Engineer: The target is Regulator of ribonuclease activity B from Psychromonas ingrahamii: MEKALSLEELLAEYREETEEIVEAILEDGSNPDAVYMIEHHLSCTDFDVLEKAAIACFKKGYEVTDPEECELEDGSIILSFDVTVEMNLDEEAIMEDIEKLVVLAQSFSIDYDGWGTYPEE

The starting antibody Fv is: VH: QVQLVQSGAEVKKPGASVKVSCKGSGYKFRRAAYHWVRQAPGQRLEWIGEIRNYNRITKYNQKFKGRVTLTVDISASTAYMELSSLRSEDTAVYYCARNAPYSFFQVAIWGQGTLVTVSS VL: DVVMTQSPLSLPVTPGEPASISCRSSQSLLDSNGHYVLNWYLQKPGQSPQLLIYGASYRASGVPDRFSGSGSGTDFTLKISRVEAEDVGVYYCMQLNRESATFGQGTKVEIK

Predicted starting complex, target first:
Amino acid sequence: MEKALSLEELLAEYREETEEIVEAILEDGSNPDAVYMIEHHLSCTDFDVLEKAAIACFKKGYEVTDPEECELEDGSIILSFDVTVEMNLDEEAIMEDIEKLVVLAQSFSIDYDGWGTYPEE
Amino acid sequence: QVQLVQSGAEVKKPGASVKVSCKGSGYKFRRAAYHWVRQAPGQRLEWIGEIRNYNRITKYNQKFKGRVTLTVDISASTAYMELSSLRSEDTAVYYCARNAPYSFFQVAIWGQGTLVTVSS
Amino acid sequence: DVVMTQSPLSLPVTPGEPASISCRSSQSLLDSNGHYVLNWYLQKPGQSPQLLIYGASYRASGVPDRFSGSGSGTDFTLKISRVEAEDVGVYYCMQLNRESATFGQGTKVEIK
């Protein structure tokens, strides 16, 4: 059984991960002053819950992708969607969105699966 | 820098199983998609499957489903591929690969390959 | 299942000349975020594959400017503006979607 993390513990882990992601993309030569599409990944097992969560994200001003079905290693199905934001590669701004999305995910009992982006010139 | 180091070459008989390991270093073994790809002698690259370590989402090439099992050990920063019921046609170099930390689609980091030889 | 078809399968080149490799998918590679998840790899003799292009057009870290990728929908192209001797090897396109990944047949680039 995986140990449940408090909100504070989760945010600390995401901050460490965000630092690692930003370091990696810059080490690969990405432009630190560009505008990036930041892609936050979310998932859940219930379509009705996912739909409500996606609407809530949209109301907060986020762009939301259409959900896609994914298979787990045991053959069960989950639903995945992304929340996207265009911004500078600013760790504190990214963490502000992460906190909002983690809190939202907990309120809907869905999962926040981290974030990614693409290098920019 | 991120590196993937695979276990050494294996010689197996038909009907056996093989388990290849892929140990990562550099960045933490956090949120990664590990891919397995093989290449038989003189043949094209052939994707076997993917496992995401943080939620265990897996995808298999249907050709291998039922014979291949992908697993991860997060505490050891290691991904594994086990292929069972080996045949001579499974003789190949087996590669692991993973994404760059910032994108699951940028499958950029490759292991050195592991030769698996299946012979009588 | 997505089928990836490369052409040509063999591409003899003269150093200094341009080269172009085509990759066609059996279905659109556009994802829900508006990106094409189409990668290009070079496998030099005796080596592991190395990523050249990801997302159809983004050059991977450390890849020279002479490599470029383009395309949309189902048709994608890798171009080498001036081939160098070190560019020999087999080039693969790969699609990656939420269900699977698929490589093309490979294009062997060799010096004439």

Analyst: All structures and outcomes here are computed predictions, not measurements.

Engineer: With each chain numbered sequentially, what do VH Q106I and VL H35Y do?

Analyst: VH Q106 has no stable contact, while VL H35 hydrogen-bonds to target E39 and rests against target Y118. The variant comes out slightly ahead in the prediction and becomes the parent sequence. The tyrosine keeps only the Y118 contact and the isoleucine reaches target P119, perhaps burying more nonpolar surface.

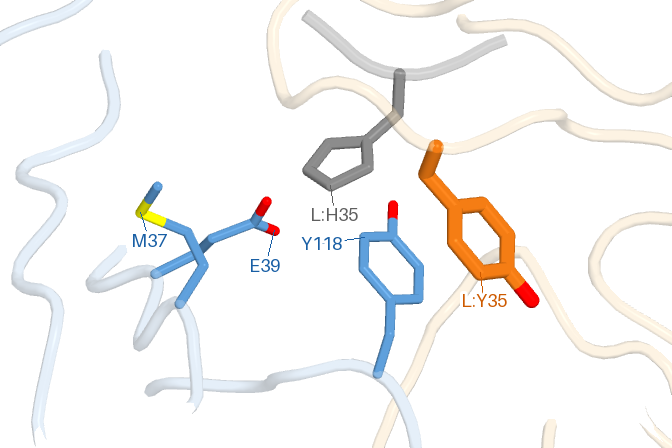
VL H35Y near target M37, E39 and Y118, with the old side chain gray, the new orange and the target blue. In every panel, a dashed line is a polar contact in that particular model; the description keeps to bonds found in a majority of the models.

Engineer: What about VH R30V with VH Y54I?

Analyst: The arginine forms salt bridges with target E16 and E20, and the tyrosine touches D113. Predicted affinity is about the same, so neither substitution is kept. Valine lies against target E17 and E20, while isoleucine loses contact. A new bridge from VH K28 to target E27 may compensate.

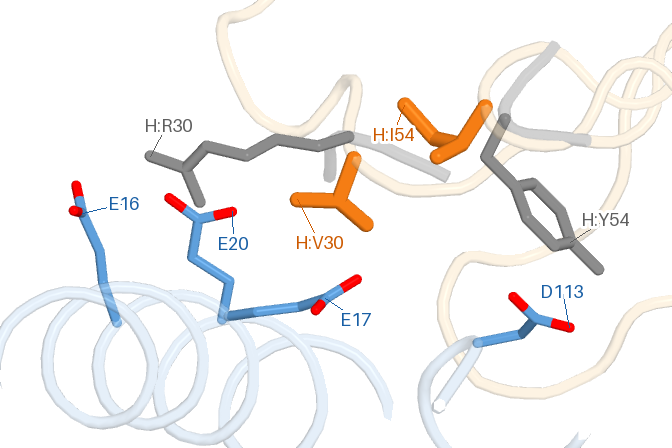
VH R30V and Y54I with target E16, E17, E20 and D113.

Engineer: And VH R31H, VH T58K and VL R98K?

Analyst: VH R31 bridges to target E17, VH T58 bonds to the backbone of target E71 and L72, and VL R98 pairs with target E68 and D82. The prediction hardly moves, and the parent sequence stays. Histidine still bonds to E17 and VL K98 to E68, perhaps offsetting the lost backbone bonds, though a shifted pose clouds this reading.

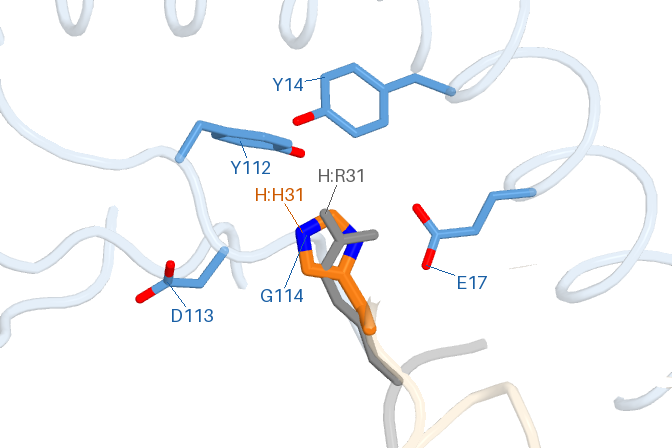
VH R31H beside target Y14, E17 and D113.

Engineer: How do VL N33R, S61R and R98H fare?

Analyst: On the target, the asparagine bonds to E39, the serine touches D28, and the arginine holds E68 and D82. This variant roughly ties in silico and is set aside. VL R33 bridges to target E39 and D82, and VL R61 to E27, but the histidine loses both bridges, so gains and losses may cancel.

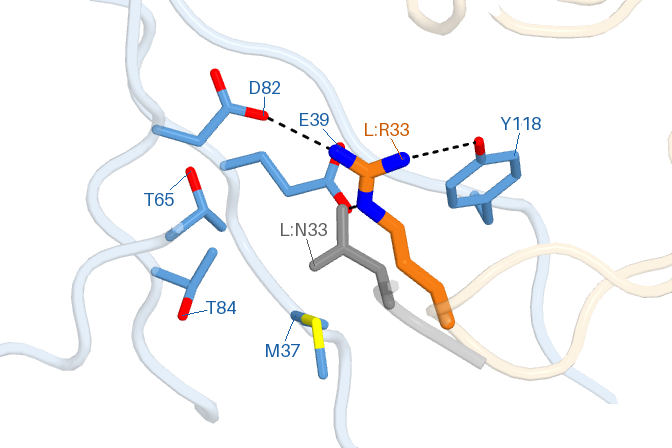
VL N33R among target M37, E39, D82 and Y118.

Engineer: Suppose we combine VH K28H, VH Y102H and VL D31K.

Analyst: VH K28 only grazes the target, and VL D31 bonds to target Y118. VH Y102 nestles among target A24, I25, D28 and P119, bonding to D28 and the T117 backbone. The combination is predicted to diminish binding and is dropped. VH H102 keeps both bonds but loses P119, VL K31 loses the Y118 bond, and VH H28 gains one to target E20. Either loss could matter.

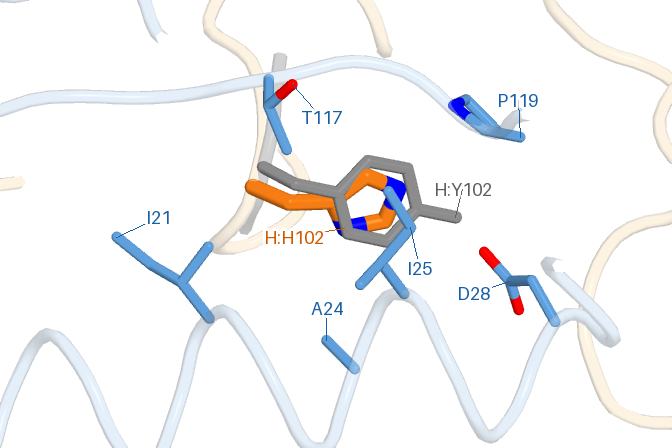
VH Y102H with target I25, D28, T117 and P119.

Engineer: What happens with VL N33Y and Y36N?

Analyst: VL N33 bonds to target E39, while VL Y36 has no lasting contact. Predicted binding is essentially unchanged, and the parent sequence stands. The new ring covers target E39, T65 and T84 and bonds to D82 instead, apparently an even trade.

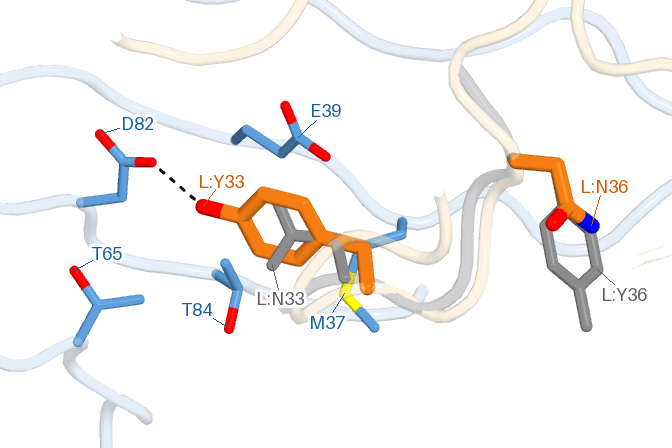
VL N33Y and Y36N near target E39, T65, D82 and T84.

Engineer: And VL N33Y with VH F29S and VL Y58F?

Analyst: Besides the asparagine's E39 bond, VH F29 brushes target E20 and VL Y58 touches target E121. The variant finishes level in the prediction and is not retained. Tyrosine bonds to target D82, serine bonds to E20, and phenylalanine meets P119, but VH R30 loses its salt bridges, possibly cancelling the gains.

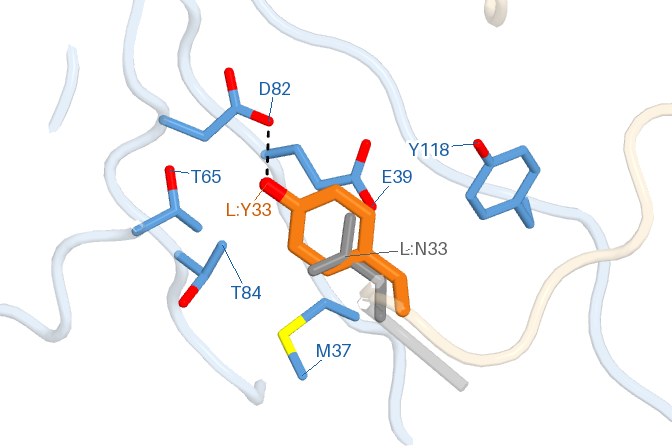
VL N33Y beside target E39, D82, T84 and Y118.

Engineer: What of VH T58K with VH Y102L?

Analyst: The threonine follows the target's E71 strand, and the tyrosine sits between target I25 and P119. Predicted affinity is far lower, so the pair is discarded. No reliable pose emerges. Since VH T58K appears in an earlier neutral variant, suspicion falls on losing the ring.

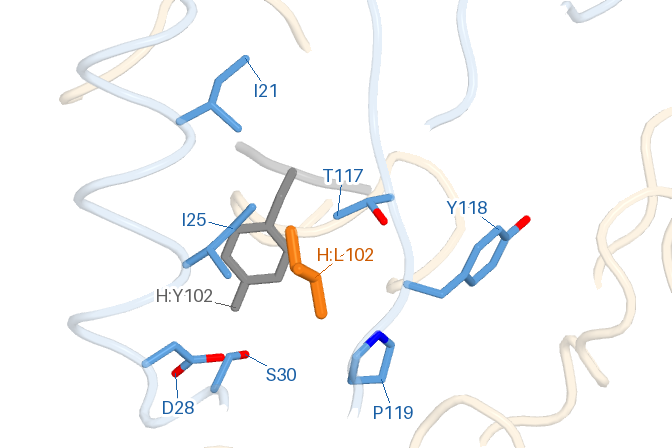
VH Y102L near target I25, D28 and P119.

Engineer: How about VH R31V and Y102W?

Analyst: The arginine contacts target Y14, E17, D113 and G114, and the tyrosine bonds to D28 and T117. In silico it is about a draw, leaving the parent sequence in place. In a shifted pose, valine touches target H41, D113 and G114, while tryptophan retains I25, P119 and the T117 bond. A large aromatic ring may matter more than the D28 hydrogen bond.

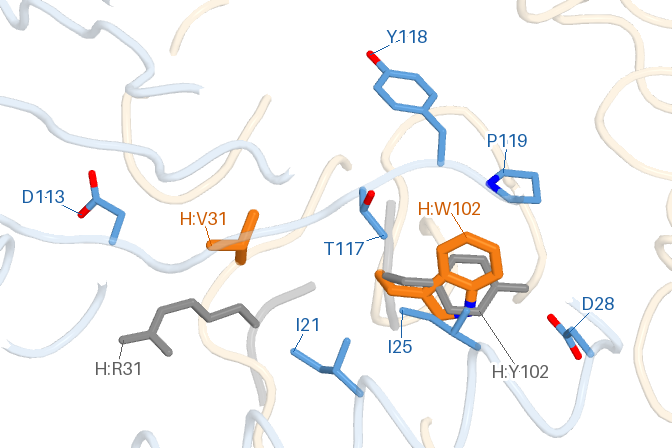
VH Y102W and R31V with target I25, D28, D113 and P119.

Engineer: And VH Y102I with VL N33I?

Analyst: The old side chains bond to target D28 and E39, respectively. The pair is predicted to destabilize the complex greatly and is rejected. VH I102 still touches target I25 and P119, and VL I33 meets Y118, but both positions lose their hydrogen bonds. Nonpolar contact alone seems insufficient.

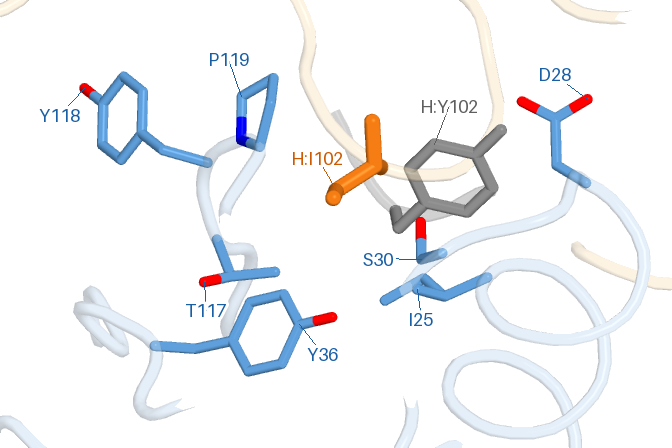
VH Y102I among target I25, Y36, T117 and P119.

Engineer: What do VH Y102A and VL Y35I give?

Analyst: The VH tyrosine spans target I25 and P119, and the VL tyrosine leans on Y118. This variant underperforms badly in silico and is dropped. With no dependable pose, I can only infer that the smaller side chains leave those surfaces uncovered.

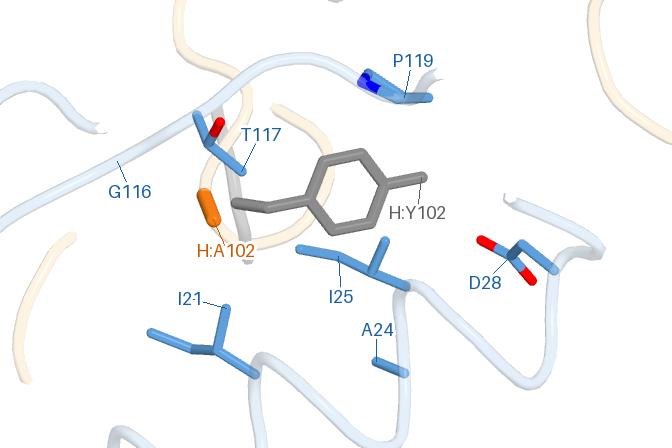
VH Y102A near target A24, I25, D28 and P119.

Engineer: Consider VH R30K, VH Y102V and VL Y35F.

Analyst: The arginine pairs with target E16 and E20, while the tyrosines touch P119 and Y118, respectively. The variant comes out far behind in the prediction and is not kept. Its contacts cannot be placed reliably, but two substitutions are conservative, making valine the likeliest cause.

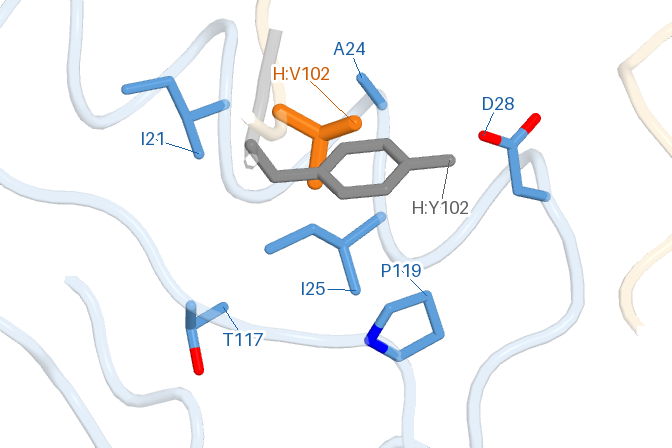
VH Y102V beside target I25, D28, T117 and P119.

Engineer: What if VL N33Y and Y36N come with VL Y58R?

Analyst: VL N33 bonds to target E39, VL Y36 lacks a steady partner, and VL Y58 touches target E121. Predicted affinity is slightly higher, and all three enter the parent sequence. The new tyrosine touches target T84 and the asparagine stays free. Arginine bridges to target E121 and bonds to the P119 backbone. The other two substitutions are neutral as a pair, so the arginine probably tips the balance by complementing this acidic tail.

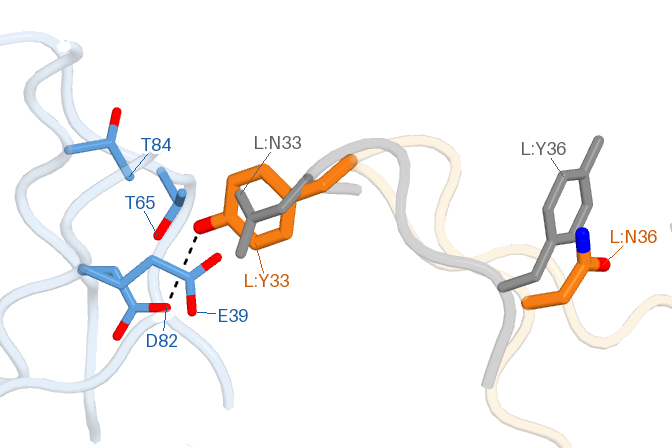
VL N33Y and Y36N with target E39, T65, D82 and T84.

Engineer: How do VH A32N, VH T58V and VL V37F compare?

Analyst: Of the old residues, only threonine steadily engages the target, at E71 and E73. Predicted binding holds about level, so none is adopted. The new valine lines target E71 to E73, phenylalanine reaches Y118, and asparagine finds no partner. Losses elsewhere, including VL R58's salt bridge, may offset this.

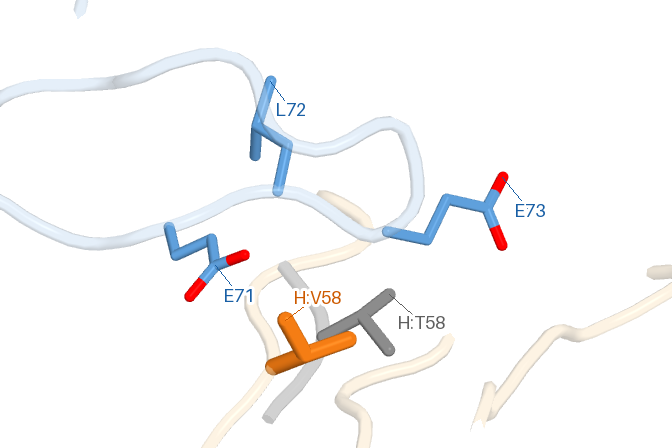
VH T58V along target E71, L72 and E73.

Engineer: And VH T58V with VH A108K?

Analyst: The threonine pairs with target E71's backbone and touches E73, while the alanine has no stable contact. The pair is predicted to boost binding and joins the parent sequence. Valine keeps the backbone bond and packs more broadly, and lysine bridges to target D28. That added charge pair plausibly helps, though no variant isolates it.

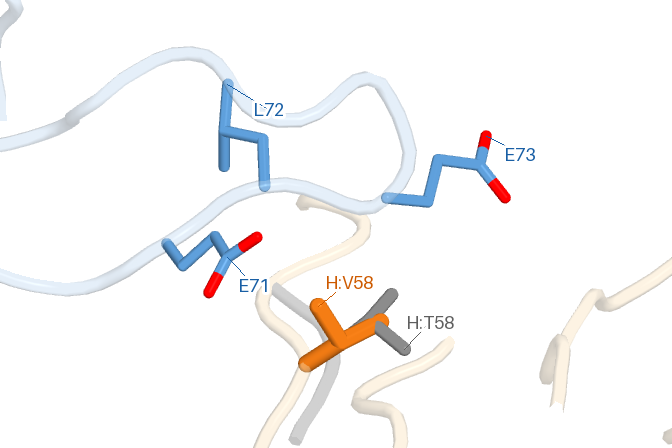
VH T58V against target E71, L72 and E73.

Engineer: What about VL V37F and E99Y?

Analyst: Neither old residue consistently touches the target. Predicted affinity is little changed, and the parent sequence remains. Phenylalanine meets target Y118 and tyrosine skims E68, but VH F105 loses Y118, suggesting one ring merely replaces another.

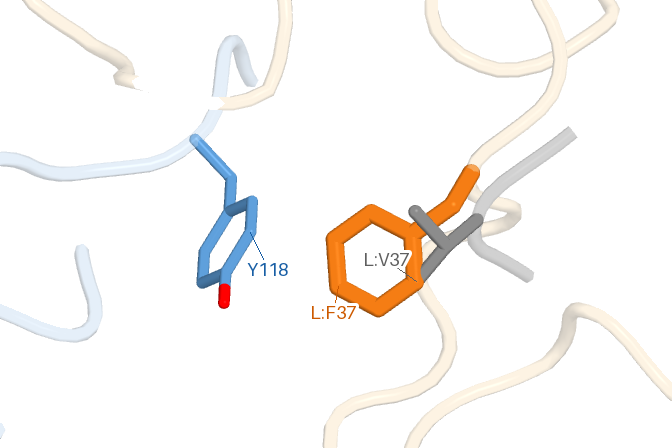
VL V37F beside target Y118.

Engineer: Which design is best overall?

Analyst: It carries VH T58V, Q106I and A108K with VL N33Y, H35Y, Y36N and Y58R, and comes out far ahead of the start in the prediction: VH: QVQLVQSGAEVKKPGASVKVSCKGSGYKFRRAAYHWVRQAPGQRLEWIGEIRNYNRIVKYNQKFKGRVTLTVDISASTAYMELSSLRSEDTAVYYCARNAPYSFFIVKIWGQGTLVTVSS VL: DVVMTQSPLSLPVTPGEPASISCRSSQSLLDSYGYNVLNWYLQKPGQSPQLLIYGASRRASGVPDRFSGSGSGTDFTLKISRVEAEDVGVYYCMQLNRESATFGQGTKVEIK

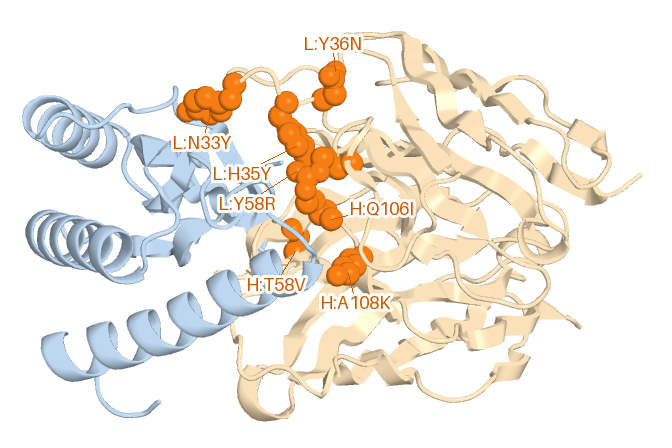
The final complex, with the target pale blue, the binder pale orange and substituted side chains as orange spheres.

Engineer: So what does this target want?

Analyst: The predictions favor a large aromatic at VH 102, between target I25 and P119, with nonpolar or aromatic residues at VH 106 and VL 35 covering P119 and Y118. They favor valine at VH 58, backbone-paired with target E71, and positive charges at VL 58 and VH 108, facing the acidic tail and D28. Extra salt bridges do not always bring a predicted gain. Above all, avoid small or aliphatic residues at VH 102: although each comes with other substitutions, every such variant falls far behind in silico.